The target is an ABM domain-containing protein.

Target sequence: MTISVIANIKAKSDQKETLEALLKSVIEPTLQEEGCLKYELYISENDSSRYFFLEEWRSREDLNIHLASDYIQSLFGNIQSLIESSDIVEIKKI

Starting antibody Fv, numbered sequentially along each chain: VH: EVQLQQSGAELVRAGSSVKMSCKASGYTFTDHRMNWVKQRPGQGLEWIGYIRPRNGETKYNEKFKGKTTLTVDKSSSTAYMQLRSLTSEDSAVYFCARGPYREYSGHFEYWGQGTTLTVSS VL: DIQMTQTTSSLSASLGDRVTISCRASQDINKFLNWYQQKPDGTVSLLIYYASKLQSGVPSRFSGSGSGTDYSLTISNLEQEDIATYFCQQGYSLPLTFGGGTKLEIK

Predicted starting complex, target first:
């Protein structure tokens, strides 16, 4: 059973460029993970400091491996001072 | 204990093909990519490509596309590499190397002992 | 393709020394930098992954550091068994690429 995720990440007003570079830096490694079916970064058309990841994972185990990886843990640590808010949700098509 | 046991040394003529093997044990074969690496005498290491044993998906270094075919036999937990149209530039030691469990960090946790290929003219 | 450069091709040191081997990437590799040891008999093993993570079973006298394009491997308290060639390798993007290696000898 696949898992779909939306991550909504808002940059602090003066940290947009730094945050964007860090978020982009994990796309290629994530797409190389066996369990990653989709991993796309978007910017809000209504708020240029708000970013969205649209993700799809083959299984819960694969998502957990991704979240526990050294490079994703490093990303989380590096962005904490750069973001105003984050909201990460699992979603299901109805 | 993880082990990667490679087939023995090969002496082959230029223009021919060779197929070498890497038998895996001590882990679930389908949970890890199998990489192949070339080392010419006195030189560095070149990544050839990988295969995902679960579904047979391959990625090749562009330098080795057309030269190399990677395959697996899941029932015997064995990875294979075929090199064709051999030239003296193909004389090298070839390693198989296992990637980490489903995670991508781009490193090779365990290496086979290497297979020496000598291409004679 | 990302080029990996180890400018020092060989290095001599004494038992007990602290040695540092450098590796430079042609672009930012986001700490996807790994270090391998190849013993004189040809066997290859992983020492360090993700710039600074020590592989299980590797002695703590090995350490890695760096970010961006500049990385290093440090061996403190050099021992006889550390005679080997050391390769860096980037794991950030395909094709995966290696440095040219640094041969370590005990004088």
């Amino acid at each position: 059973m696949t898992i779909s995720v939306i991550a909504n990440i808002k940059a602090k007003s003066d940290q947009k460029e730094t945050l964007e570079a860090l978020l982009k830096s994990v796309i290629e490694p994530t797409l190389q993970e066996e369990g990653c079916l989709k991993y796309e970064l978007y910017i809000s058309e209504n708020d240029s400091s708000r970013y969205f990841f649209l993700e799809e994972w083959r299984s819960r185990e694969d998502l957990n491996i991704h979240l526990a990886s050294d490079y994703i843990q490093s990303l989380f640590g590096n962005i904490q001072s750069l973001i105003e808010s984050s909201d990460i949700v699992e979603i299901k098509k109805i | 204990e993880v082990q990667l046991q490679q087939s023995g040394a090969e002496l082959v003529r230029a223009g021919s093909s060779v197929k070498m093997s890497c038998k895996a044990s001590g882990y679930t074969f389908t949970d890890h990519r199998m990489n192949w690496v070339k080392q010419r005498p006195g030189q560095g290491l070149e990544w050839i490509g990988y295969i995902r044993p679960r579904n047979g998906e391959t990625k090749y270094n562009e330098k080795f596309k057309g030269k190399t075919t990677l395959t697996v036999d899941k029932s015997s937990s064995t990875a294979y590499m075929q090199l064709r149209s051999l030239t003296s530039e193909d004389s090298a030691v070839y390693f198989c190397a296992r990637g980490p469990y489903r995670e991508y960090s781009g490193h090779f946790e365990y290496w086979g002992q290497g297979t020496t290929l000598t291409v004679s003219s | 393709d990302i080029q990996m450069t180890q400018t020092t091709s060989s290095l001599s040191a004494s038992l007990g020394d602290r040695v540092t081997i450098s590796c430079r990437a042609s672009q930012d590799i986001n700490k996807f930098l790994n270090w391998y040891q190849q013993k004189p008999d040809g066997t290859v093993s992983l020492l360090i992954y993700y710039a600074s993570k020590l592989q299980s079973g590797v002695p703590s006298r090995f350490s890695g550091s760096g970010s961006g394009t500049d990385y290093s491997l440090t061996i403190s308290n050099l021992e006889q068994e550390d005679i080997a060639t050391y390769f860096c390798q980037q794991g950030y993007s395909l094709p995966l690429t290696f440095g040219g290696g640094t041969k370590l000898e005990i004088k």

The structures here were computed rather than measured, so every effect on binding should be read as a prediction.

## Candidate 1: VL L94A

With VL L94A, predicted affinity was lower than for the starting design. The leucine, in CDR-L3, had rested against target Q32, whereas alanine only grazed Q32 and E28. A methyl group was probably too short to cover the glutamine's side chain, and the starting design remained the running best.

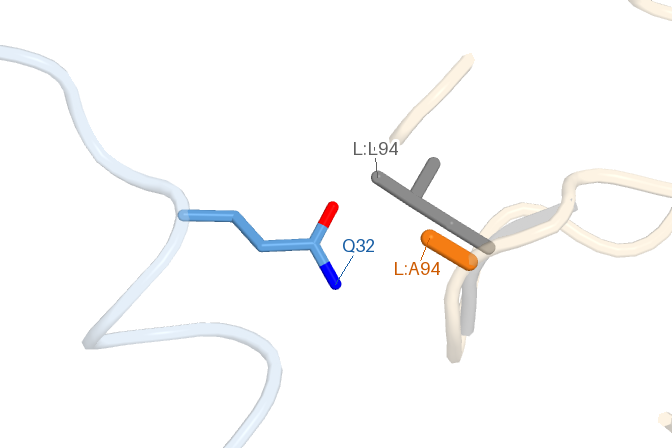
VL L94A beside target Q32, with the old side chain in gray, the new one in orange and the target in blue. The close-ups each come from a single predicted structure, whose polar contacts are dashed; the text goes by what most predictions agree on, which may be fewer bonds.

## Candidate 2: VH R52H + VL Y50L

VH R52H + VL Y50L scored far below the running best. In CDR-H2, R52 had hydrogen-bonded to the backbone of target Q32 and lain against E34, while Y50 in CDR-L2 had covered target D70 and Y71. The candidate could not be placed reliably on the target, so its new contacts were unknown. Histidine lacks arginine's reach and dependable charge, and leucine lacks tyrosine's flat face; either loss could have mattered.

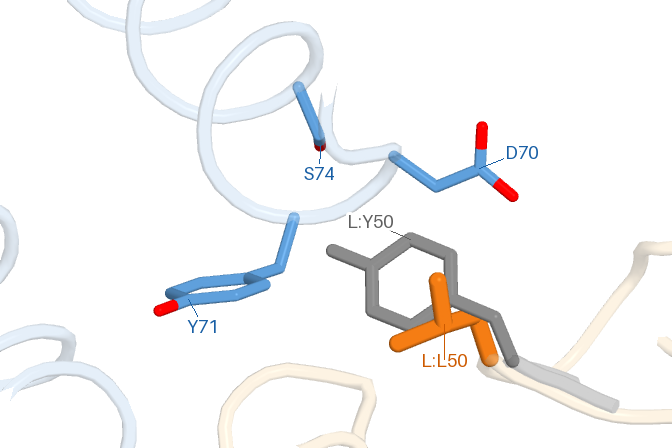
VL Y50L with target D70, Y71 and S74.

## Candidate 3: VL Y50D + Y92H

The pair VL Y50D + Y92H made a much poorer predicted binder. Y92, in CDR-L3, had lain across target S25 and P29 and hydrogen-bonded to the S25 backbone. Again, no trustworthy complex emerged. Aspartate at VL 50 would bring a negative charge close to target D70, and histidine at VL 92 would offer a smaller ring, but the two effects could not be separated.

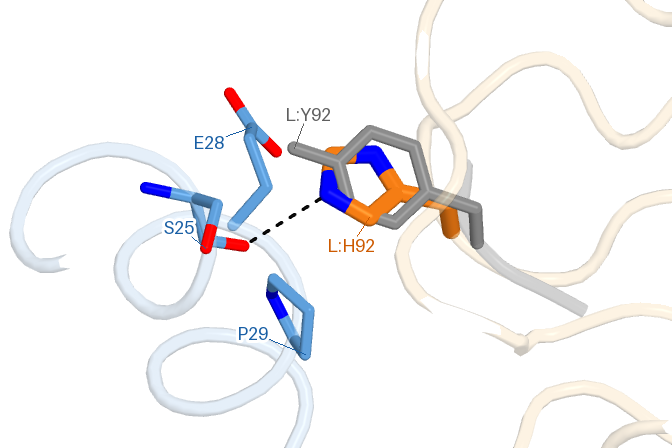
VL Y92H with target S25, E28 and P29.

## Candidate 4: VH Y104F + VL L94N

Predicted affinity was lower with VH Y104F + VL L94N. In CDR-H3, phenylalanine kept the tyrosine's contacts with target P29, Q32 and E33 and added Y71, but the hydrogen bond to Q32 disappeared. Asparagine at VL 94 made only marginal contact with Q32. Both substitutions thus took something from the same target glutamine, a plausible reason for the decline.

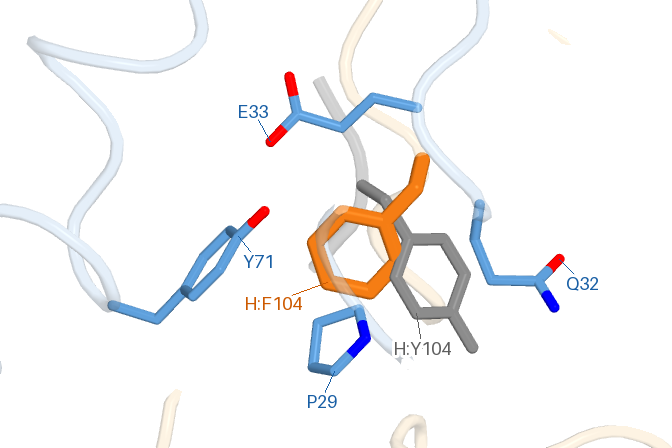
VH Y104F with target P29, Q32, E33 and Y71.

## Candidate 5: VL F32I

VL F32I scored above the starting design and became the running best. Like the phenylalanine before it, this CDR-L1 isoleucine sat against target P29 and Y71, a patch suited to nonpolar side chains. The gains appeared nearby: VL N30 now nestled against target S25 and hydrogen-bonded to its backbone, and VL Y92 reached target E28. The smaller side chain may have let the neighboring loops settle differently.

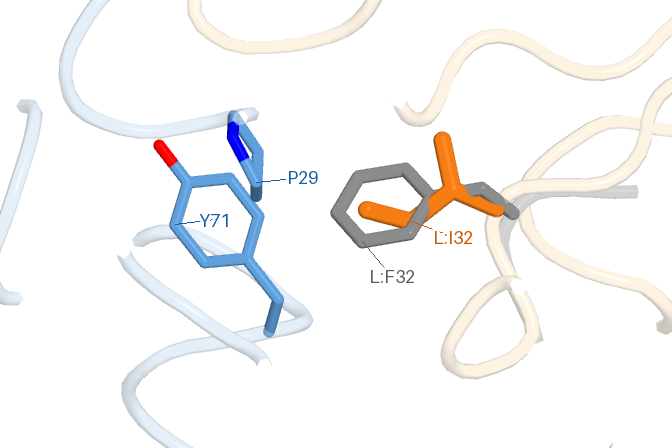
VL F32I with target P29 and Y71.

## Candidate 6: VH E103N + VL Y92A

Combining VH E103N + VL Y92A left predicted affinity far lower. In the running best, Y92 spanned target S25, E28 and P29, and its backbone hydrogen-bonded to Q32; alanine merely brushed the first three. In CDR-H3, E103 had only skimmed target Q32 and E33, and asparagine found no lasting partner.

Other contacts shifted too. VH R33 met target Q32, VH R52 moved its hydrogen bond from the Q32 backbone to that of L31, and VH Y101 lost its bond to target E61. Removing the tyrosine ring looked the likelier cause, since it had made far more contact than the glutamate.

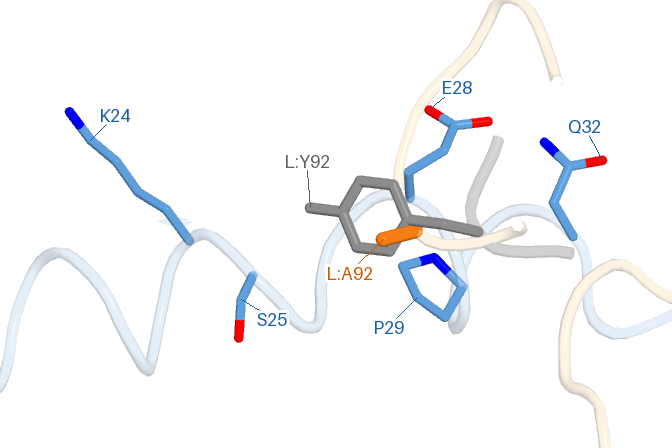
VL Y92A with target K24, S25, E28, P29 and Q32.

## Candidate 7: VH Y101R + VL Y92A

VH Y101R + VL Y92A was a far poorer predicted binder than the running best. Y101, in CDR-H3, had hydrogen-bonded to target E61 and leaned on I65. Arginine could in principle suit that acidic neighborhood, but the model gave no dependable binding orientation. With the VL 92 ring also missing, the result said little about the arginine itself.

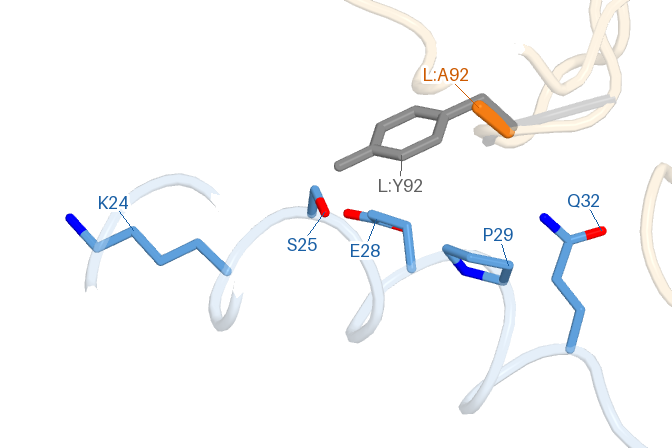
VL Y92A, overlaid on the earlier design's pose, with target K24, S25, E28, P29 and Q32.

## Candidate 8: VL Y50F + Y92T

The VL Y50F + Y92T candidate scored below the running best. Phenylalanine preserved the contacts with target D70 and Y71 and added S74, whereas threonine only grazed target E28 and P29. VL N30 also lost its hydrogen bond to the target S25 backbone, and VL S93 drew away from E28. The losses clustered around VL 92, suggesting that threonine was too small to stand in for tyrosine.

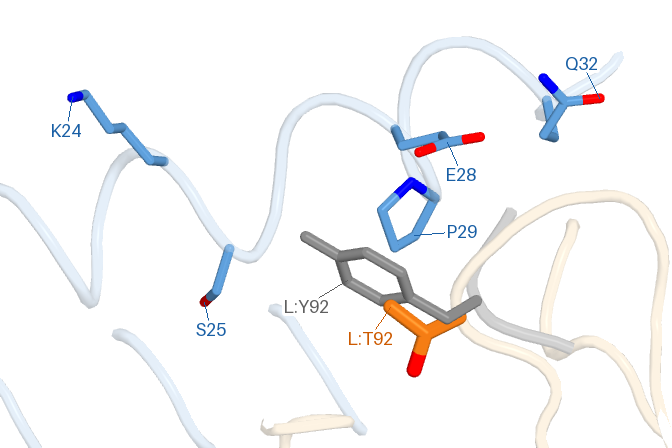
VL Y92T with target K24, S25, E28, P29 and Q32.

## Candidate 9: VH R52Y + VL L96F

For VH R52Y + VL L96F, predicted affinity was much lower. R52 had engaged the target Q32 backbone and E34, while L96 in CDR-L3 had lain at the fringe of Q32. The candidate's placement was too uncertain to read contacts from. Tyrosine removed a positive charge beside a glutamate, and phenylalanine may have crowded the area around Q32, though neither was tested alone.

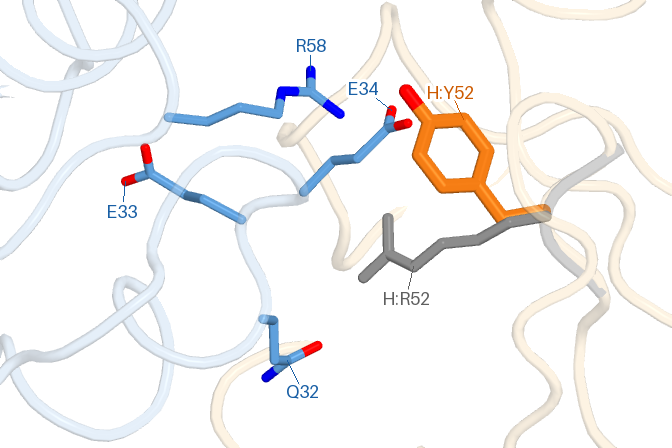
VH R52Y, overlaid on the earlier design's pose, with target Q32, E33, E34 and R58.

## Candidate 10: VL Y92A

On its own, VL Y92A scored far below the running best. Without the ring that had covered target S25, E28 and P29, no convincing complex formed in the model. This substitution was therefore enough to account for the large drops in candidates 6 and 7, leaving the value of their VH substitutions open. The tyrosine probably anchored VL along this target helix.

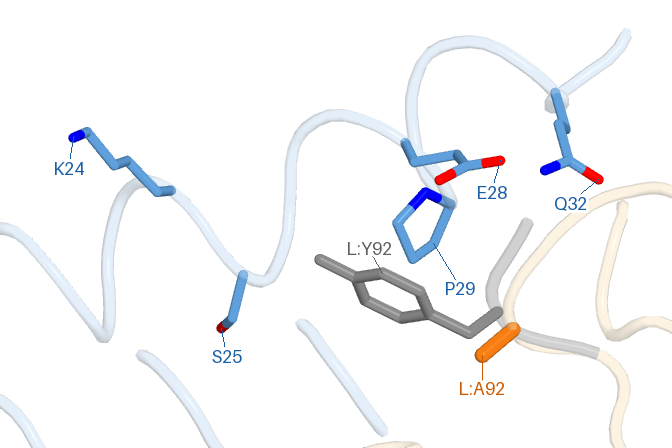
VL Y92A with target K24, S25, E28, P29 and Q32.

## Candidate 11: VH Y101R + E103N

VH Y101R + E103N produced a better predicted binder and became the running best, retaining VL F32I. The new side chains did little directly: R101 gave up the hydrogen bond to target E61 and only brushed I65, while N103 moved from the edge of target Q32 and E33 to that of A68, S69 and D70.

Meanwhile, CDR-H1 took over contacts from CDR-H2. The VH D31 backbone hydrogen-bonded to target R58, and VH R33 met target Q32 and bonded to E34 through its backbone. VH R52 lost its contacts with Q32 and E34, and VH R54 its salt bridge to E34. Both substitutions made CDR-H3 more positive, which may have suited this acidic surface, but neither could be credited individually.

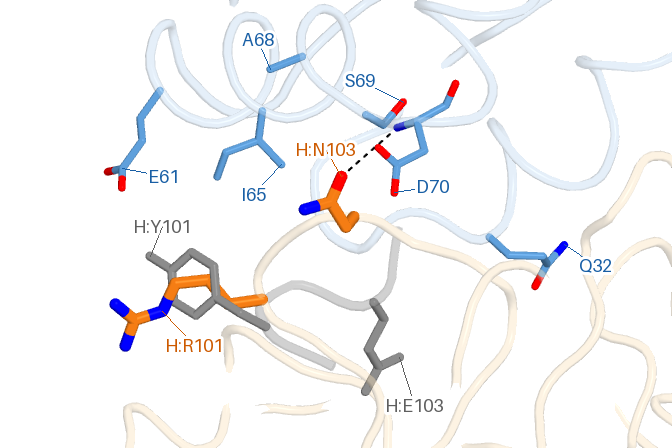
VH Y101R + E103N with target Q32, E61, I65, A68, S69 and D70.

## Candidate 12: VH D31A + VL K53E

Predicted affinity was far lower after VH D31A + VL K53E. D31 had bonded to target R58 through its backbone, which alanine retains, while K53 in CDR-L2 had formed a salt bridge with target D70. No reliable pose was found. The charge reversal seemed the likelier problem, since it would turn attraction to D70 into repulsion.

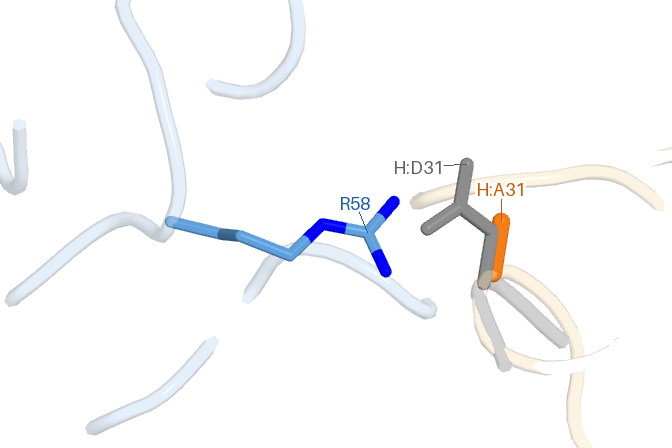
VH D31A, overlaid on the earlier design's pose, with target R58.

## Candidate 13: VH E57K + VL I32F

VH E57K + VL I32F scored above the running best and replaced it. Neither glutamate nor lysine at VH 57, in CDR-H2, held a persistent target contact, and the restored VL F32 touched target P29 and Y71 just as isoleucine had. VH R54 came to rest against target R58, VH D31 lost its bond to R58, and VL K53 stayed against target D70 without the salt bridge.

These contacts did not explain the gain. Lysine may have improved long-range attraction to the acidic target, or phenylalanine may have fitted better in this altered background.

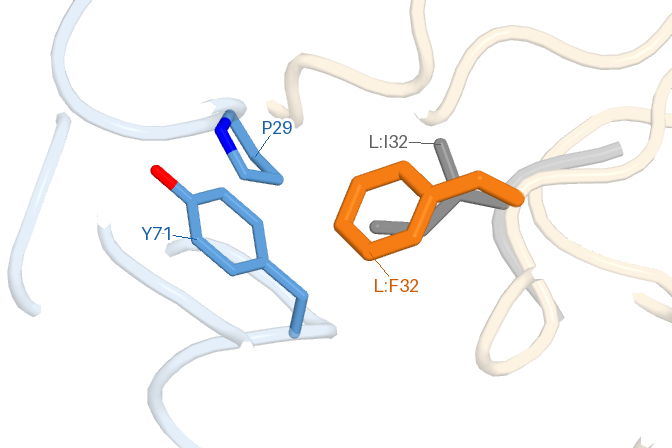
VL I32F with target P29 and Y71.

## Candidate 14: VH R101Y + VL S93V

With VH R101Y + VL S93V, the design was a much poorer predicted binder. In the running best, R101 now formed salt bridges with target E61 and D62 and lay against I65, despite the nearby positive charge of target R58. Tyrosine kept I65 but offered only a hydrogen bond to E61. Valine, in CDR-L3, made closer contact with target E28 than serine had.

VH R52 and R54 regained their original contacts with target Q32 and E34, while VH R33 lost its hydrogen bond to Q32 and its salt bridge to E34. The lost arginine and this rearrangement offered a plausible explanation, although valine could have contributed.

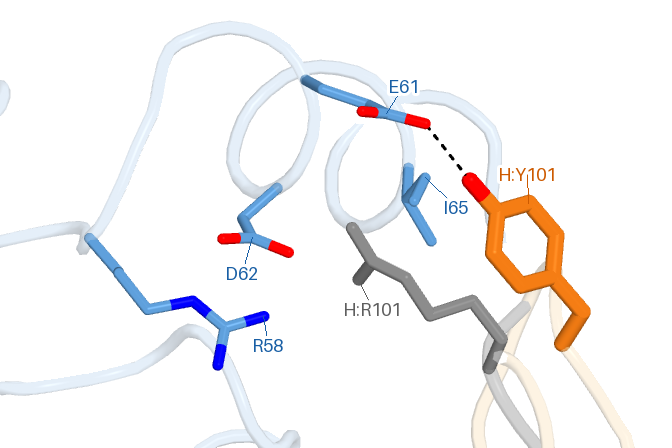
VH R101Y with target R58, E61, D62 and I65.

## Candidate 15: VL K53D

VL K53D scored far below the running best. The lysine had lain against target D70, and with aspartate in its place the complex could not be modeled with confidence. Together with candidate 12, this suggested that an acid at VL 53 repels D70.

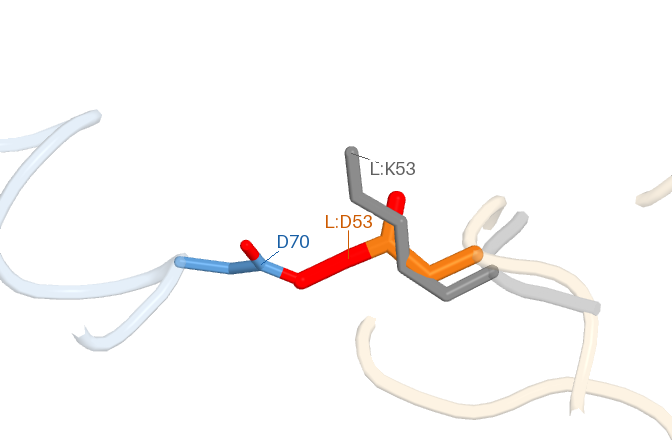
VL K53D with target D70.

## What the target wants

Candidate 13 was the best overall, with a confidently modeled interface and a far higher predicted affinity than the start. It carried VH E57K + Y101R + E103N, with VL back at its original sequence.

Final design: VH: EVQLQQSGAELVRAGSSVKMSCKASGYTFTDHRMNWVKQRPGQGLEWIGYIRPRNGKTKYNEKFKGKTTLTVDKSSSTAYMQLRSLTSEDSAVYFCARGPRRNYSGHFEYWGQGTTLTVSS VL: DIQMTQTTSSLSASLGDRVTISCRASQDINKFLNWYQQKPDGTVSLLIYYASKLQSGVPSRFSGSGSGTDYSLTISNLEQEDIATYFCQQGYSLPLTFGGGTKLEIK

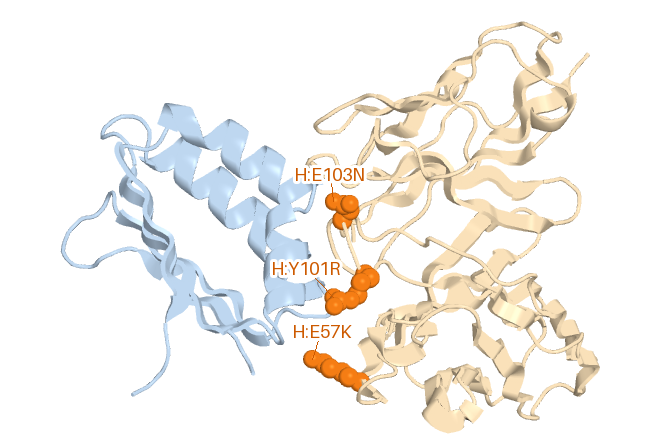
The final complex, with the target in pale blue, the binder in pale orange and side chains that differ from the start as orange spheres.

The predictions favored large side chains over the target's nonpolar patches. VL Y92 on target S25 and P29 was the clearest case, as every candidate that replaced it scored lower. VL 32 accepted phenylalanine or isoleucine against target P29 and Y71, and VL Y50 covered target D70 and Y71. Around target Q32, the favored arrangement had VL L94 and VH Y104 supplying bulk, and VH R33 and VH Y50 supplying hydrogen bonds.

At the target's acids, the predictions favored positive or neutral polar partners: VH R101 at E61 and D62, VH R33 and R52 at E34, VL K53 beside D70, and VH N103 bonded to the D70 backbone. Several of these preferences rested on paired substitutions or modeled contacts alone. The best-supported things to avoid were shrinking VL Y92 or L94 and placing an acid at VL 53.